# Fitting a nanobody to a fungal lectin domain

Let's begin with the surface our nanobody covers: a patch of strands, their neighbouring loops and a little helix on a ricin B lectin domain-containing protein from Agaricaceae.

Here is the target: MAAPPSGKIFRIFCKAFQKATAYTTSDSCAPISFSNVPAGGSFGQWTWTTRSGGPSNVGMFTNGGNPGYATARDGKVVVCPQAQLGSNDQIVWELVDNHDGTFLVQIPQSKLIWGVDSNSNLVITDAQKGTGASQQFAFA

And here is the starting nanobody: DVQLQESGGGLVQAGGSLRLSCAASGSILNFYYAGWWRQAPGKEREFVARIDSSKTTTLADSVKGRFTISIDSAENTLALQMNRLKPEDTAVYYCFAITRKVYWGQGTQVTVSS

In silico complex, binder last:
């Protein structure tokens, strides 16, 4: 699997879950979770936005069903509409290539990365405590 | 961090024009988007216009053909030219910039009289 193509629709896979993909709901600042059954199609569809002239591995995720940005809040990753976002919200992510078709998804210049918890929710974890299959993501 | 301050709001007759400016206290050269949202009384904030770092613009359907967004990187300012104003354009206009984070201005009132 390749890095997310800029401007194209994809699904997000976690290596720990063979067939599950990332979804959100229509709620404001809705949590992101992983499931085998996509809810409503578009809520499991994502796009990757980079800055013109900037690095291709740094960008933002948006959701097809819930307009907004994937945002770090209170140890979780949620989709919030822009009107509810401010300078305290982390919305820019860095992709770290694992060279096996997966990536770590990182808060830039930190040790904080995406992980999937035991309840299948997308959360922020500490890379120093592990970068196993539950922290490894693919985009297709 | 970026601090944003709007100016250029005021009272204008329907059919008239206004030009809003948004001054940034920090560099906005490394932005994903900069632009404007507005909020009419009793309504939720709504998107008006944005510009990306390659100067590609997106405007809300309700303002296409009437509003133009631009950025002056030498002045570190964002502008919204508003022509053929209608009473329904009455709102507080907020500039924003998305760099690593979302930054908002304090807002400037635009009132369009019939």

Numbering runs sequentially along each chain, rather than by an antibody scheme. Every structure and outcome here is computed, so experiments might tell a different story.

At the start, the nanobody's CDR1 lies around target M60, and CDR2 meets target S52. CDR3 runs along the target loop at L85 to S87, while two framework tryptophans rest against target Q82.

## 1. F96→N

We start in CDR3, where F96 leans on target Q82, and substitute asparagine. In terms of predicted binding, F96→N is a step backward from the starting design, which we keep.

N96 hydrogen-bonds to target Q82, but binder I98 loses its contacts with target M60 and Y69. The ring probably supports packing that one polar bond cannot replace.

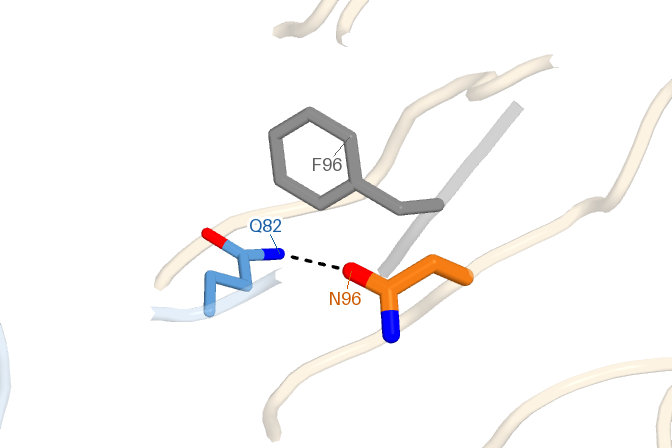
F96→N beside target Q82, with the old side chain in gray, the new one in orange and the target in blue. Only one of the repeated predictions is pictured each time, with dashes for its possible hydrogen bonds; the text counts only contacts that most of the models share.

## 2. R50→F and I98→V

R50, in CDR2, only grazes target Y69, while I98, in CDR3, sits against target M60 and Y69. Basically, R50→F with I98→V pushes predicted binding sharply downward.

No reliable pose emerges. Valine may be too short for that hydrophobic patch, but either mutation could be responsible.

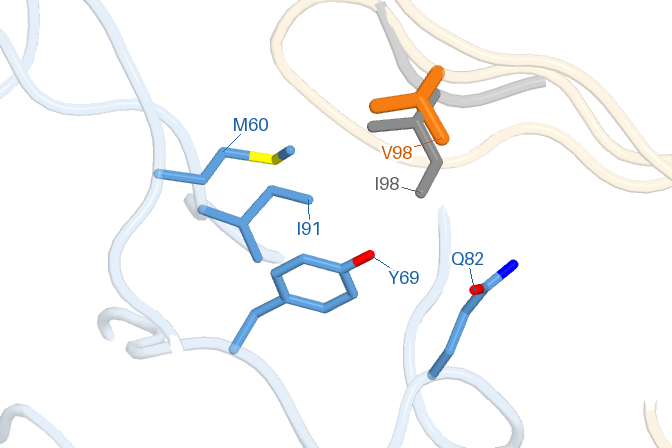
I98→V, with the variant laid onto the earlier design's pose, near target M60, Y69, Q82 and I91.

## 3. Y32→W

In CDR1, Y32 nestles among target T50, R51, G59, M60 and V92. One would expect the Y32→W variant, compared with the starting design, to bind more weakly.

Tryptophan keeps those neighbours, adds target V58 and hydrogen-bonds to the backbone of target T49. These contacts don't explain the loss, though the larger ring may fit less comfortably.

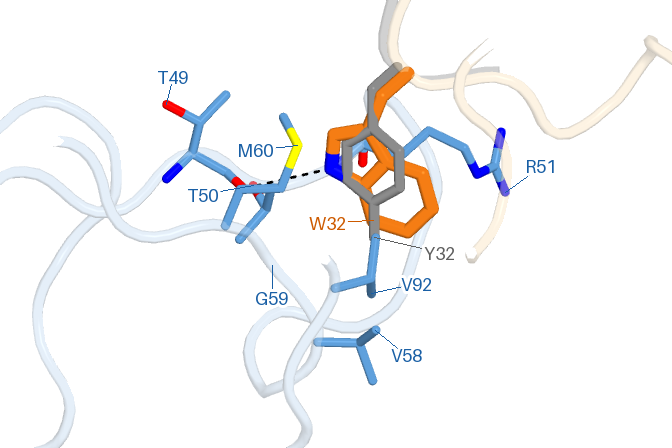
Y32→W among target T49, T50, R51, V58, G59, M60 and V92.

## 4. K101→R

Back in CDR3, K101 touches target S87 and hydrogen-bonds to its backbone. In terms of predicted binding, K101→R is an improvement over the starting design.

Arginine stays against target S87 but bonds to the backbone of target D89. Its broad guanidinium group plausibly offers more ways to meet this polar loop. We carry R101 forward.

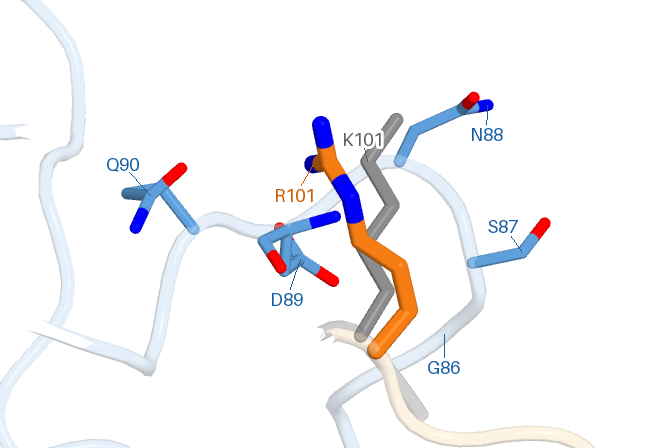
K101→R beside the target loop from G86 to Q90.

## 5. R101→H and V102→T

R101 meets target S87 and D89. Next door, V102 touches target L85 and G86 and pairs backbone to backbone with target S87. Basically, R101→H with V102→T sends modelled binding far below the best design so far.

The pose becomes uncertain. Shorter reach at 101 or added polarity beside target L85 could each hurt, and we cannot separate them.

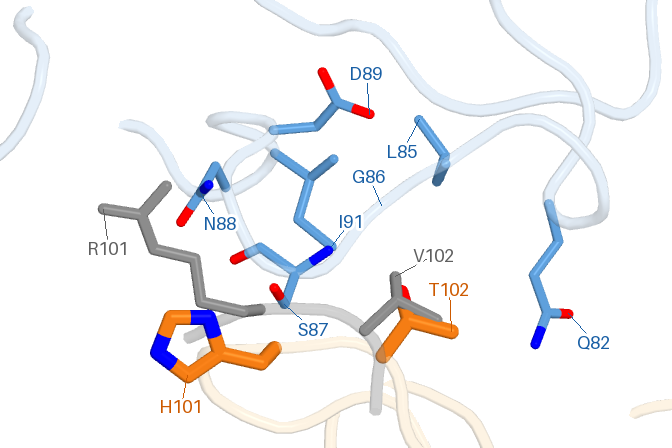
V102→T and R101→H near target Q82, L85 to D89, and I91.

## 6. Y33→V and R101→T

Now we shorten both Y33, which lies on target T49 and M60, and R101, with its contacts to target S87 and D89. One would expect this variant to bind more weakly than the best design so far.

T101 hydrogen-bonds to the backbones of target G86 and D89, but V33 makes no lasting contact, and binder N30 lets go of target R51. Lost CDR1 contact is a plausible cause, although neither mutation is tested alone.

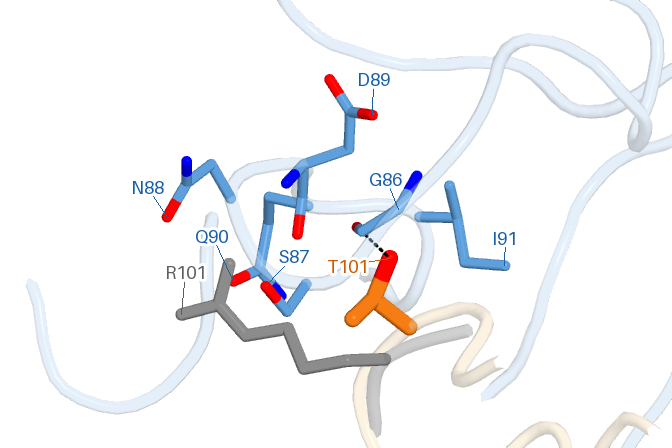
R101→T beside target G86 to I91.

## 7. R101→L and V102→P

We return to R101 and V102, which together hold target L85 to S87 and D89. In terms of predicted binding, R101→L with V102→P is a long step backward.

There is no dependable pose to inspect. Leucine's side chain cannot hydrogen-bond, and proline lacks a backbone NH, so both might disturb pairing with the loop.

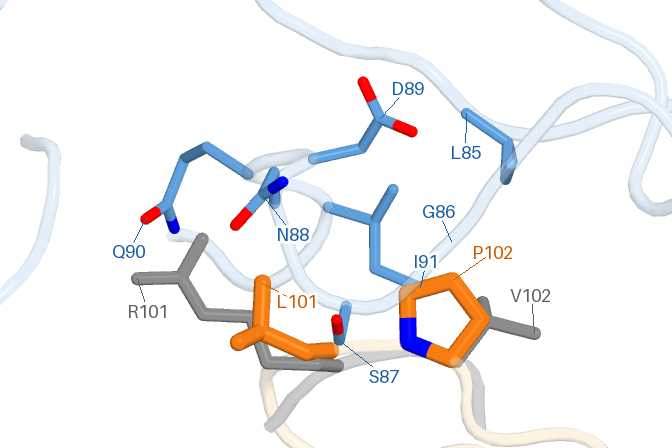
V102→P and R101→L, with the variant laid onto the earlier design's pose, along target L85 to I91.

## 8. S53→H and T99→G

S53, in CDR2, touches target S52 and bonds to its backbone, while T99, in CDR3, just brushes target V92. Basically, S53→H with T99→G drives computed binding steeply downward.

The nanobody cannot be placed with confidence. Histidine may crowd a snug site, or glycine may loosen CDR3.

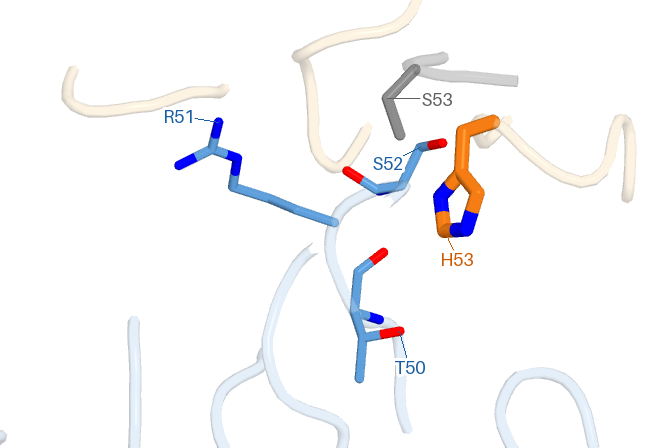
S53→H beside target T50, R51 and S52.

## 9. Y32→F

What happens if we remove the hydroxyl from Y32, now surrounded by target T49, T50, R51, G59, M60 and V92? One would expect the Y32→F variant to bind about as tightly as the best design so far.

The ring keeps all those neighbours except target T49, while binder N30 loses target R51. The hydroxyl seems dispensable, but with nothing gained, we continue with K101→R alone.

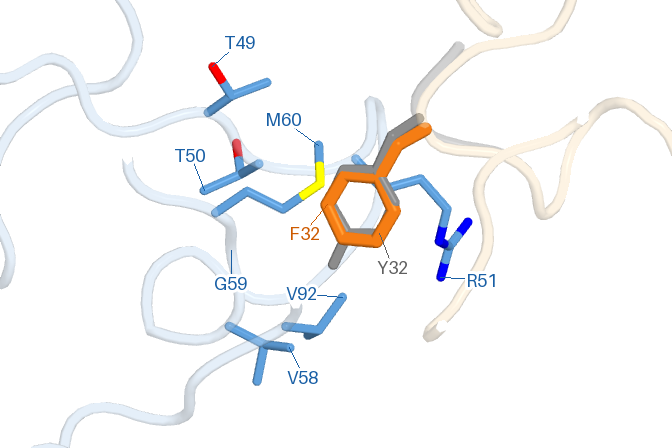
Y32→F among target T49 to R51, V58 to M60, and V92.

## 10. Y32→F and V102→F

We pair that same mutation, beside target M60, with a ring in place of V102, which contacts target L85, G86 and S87. In terms of predicted binding, Y32→F with V102→F is an improvement over the best design so far.

F32 trades target T49 for V58. F102 lies against target Q82, L85 and I91, and its backbone pairing shifts to target N88 and D89. Binder R101 now rests on target N88 and Q90, and binder I98 reaches target I91.

Since Y32→F alone is neutral, the gain probably comes from F102, whose ring may fill this partly hydrophobic space better. We carry both mutations forward.

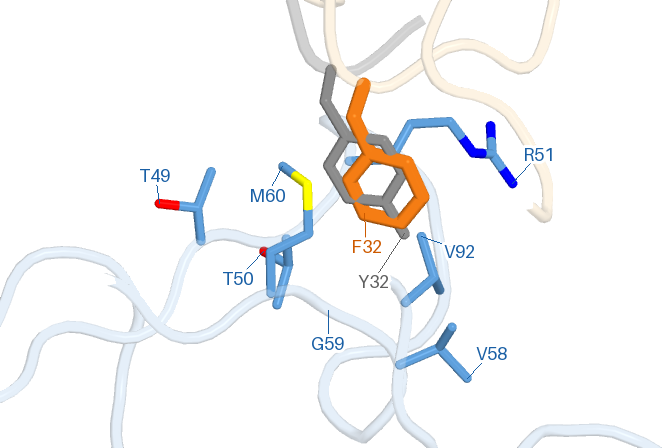
Y32→F in this double variant, with target T49 to R51, V58 to M60, and V92.

## 11. N30→S and F102→I

N30, in CDR1, touches and hydrogen-bonds to target R51, and F102 covers target Q82, L85 and I91. Basically, N30→S with F102→I pushes predicted binding downward.

S30 scarcely reaches target R51. I102 keeps the ring's packing partners, but its backbone pairing returns to target S87, and binder R101 loses its packing against target N88 and Q90. Either site could account for the decline.

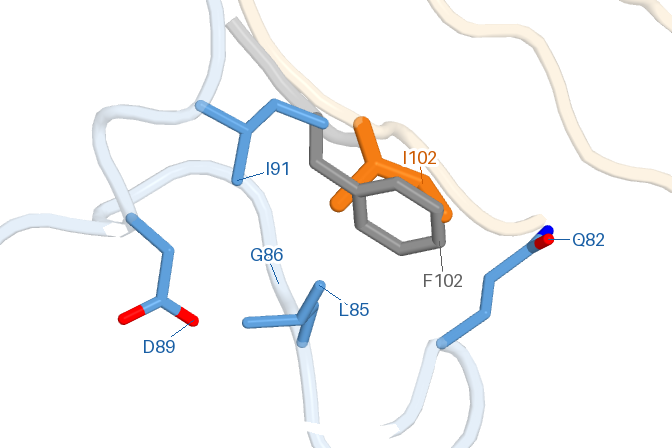
F102→I near target Q82, L85, G86, D89 and I91.

## 12. F102→L

Here we change only F102, with its ring on target Q82, L85 and I91. One would expect the F102→L variant to bind far more weakly than the best design so far.

Leucine preserves the backbone pairing but misses target I91, and binder Y103 loses target N88. Such modest changes don't fully explain so large a drop, but hydrophobicity alone seems insufficient here.

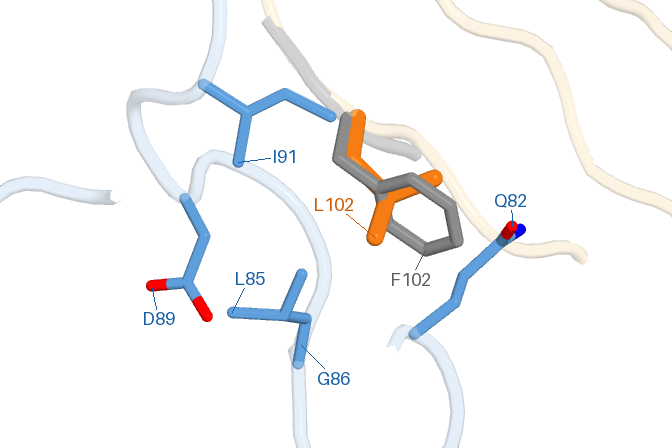
F102→L near target Q82, L85, G86, D89 and I91.

## 13. N30→R and R101→S

N30 holds target R51, while R101 touches and hydrogen-bonds to target N88 and Q90. In terms of modelled binding, N30→R with R101→S is a large step backward.

No convincing complex forms. Arginine at 30 might repel target R51, and serine at 101 may be too short for the loop.

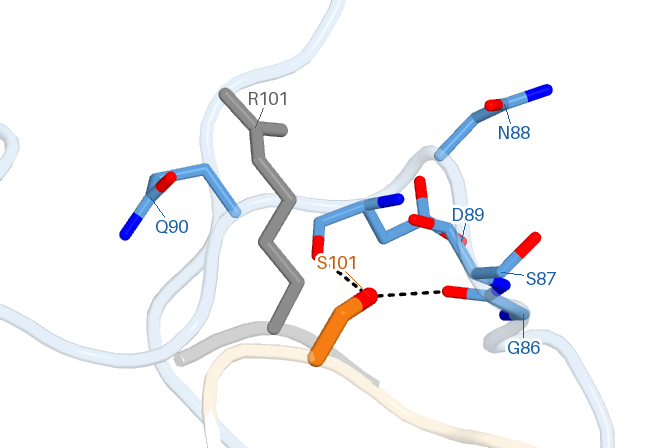
R101→S beside target G86 to Q90.

## 14. F96→V and I98→L

F96 rests on target Q82, and I98 on target M60, Y69 and I91. Basically, F96→V with I98→L pushes predicted binding a long way downward.

The pose is too uncertain to assign contacts. Both replacements remain hydrophobic, which suggests that size or branching matters at one or both positions.

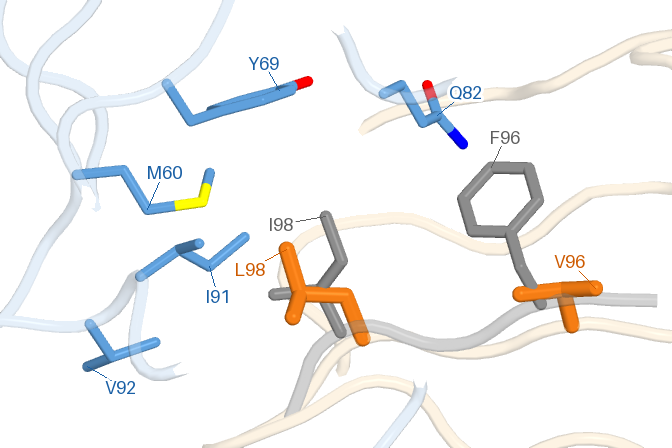
I98→L and F96→V near target M60, Y69, Q82, I91 and V92.

## 15. R101→G

Now we remove the side chain of R101, the partner of target N88 and Q90. One would expect the R101→G variant to bind much more weakly than the best design so far.

This mutation alone leaves no trustworthy pose. Lost side-chain contacts and a more flexible CDR3 are both likely contributors.

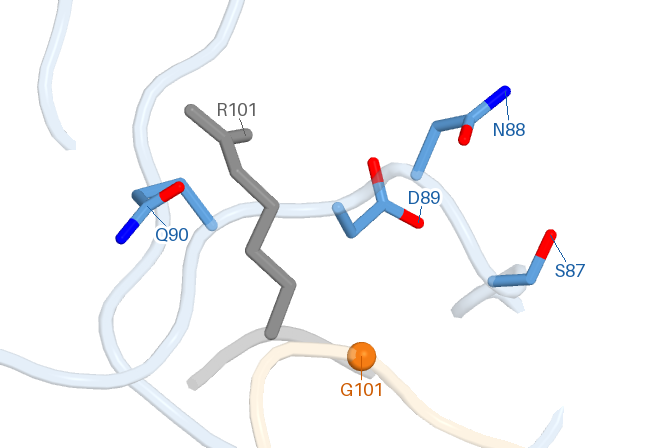
R101→G beside target S87, N88, D89 and Q90.

## What this target wants

The best design overall is variant 10, carrying Y32→F, K101→R and V102→F. It is predicted to bind far better than the start, with a confidently modelled interface.

Here is its sequence: DVQLQESGGGLVQAGGSLRLSCAASGSILNFFYAGWWRQAPGKEREFVARIDSSKTTTLADSVKGRFTISIDSAENTLALQMNRLKPEDTAVYYCFAITRRFYWGQGTQVTVSS

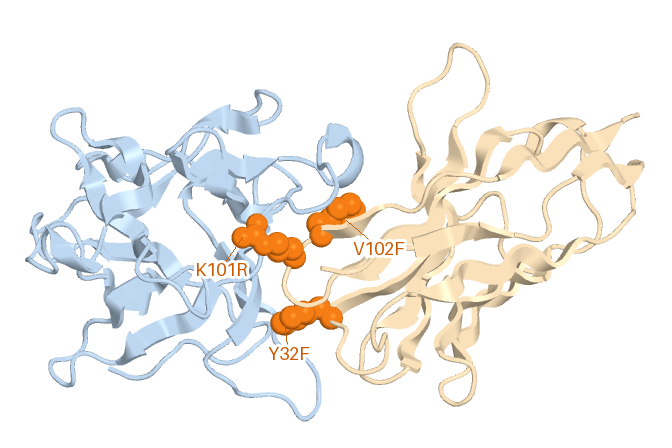
The final complex, with the target pale blue, the binder pale orange and side chains that differ from the start as orange spheres.

The predictions favor a CDR3 that pairs backbone to backbone with the target loop, with arginine at 101 against target N88 and Q90, and phenylalanine at 102 against target Q82, L85 and I91. At binder position 32 they favor tyrosine or phenylalanine over tryptophan, and at 96, phenylalanine over asparagine.

They also support keeping binder N30, Y33, S53 and I98, though that evidence comes only from paired mutations. Framework W37 and W104 contact target Q82 but remain untested.

What they advise against is stripping the side chain from 101, trading the ring at 102 for an aliphatic group, or assuming that an extra hydrogen bond makes up for a poorer fit.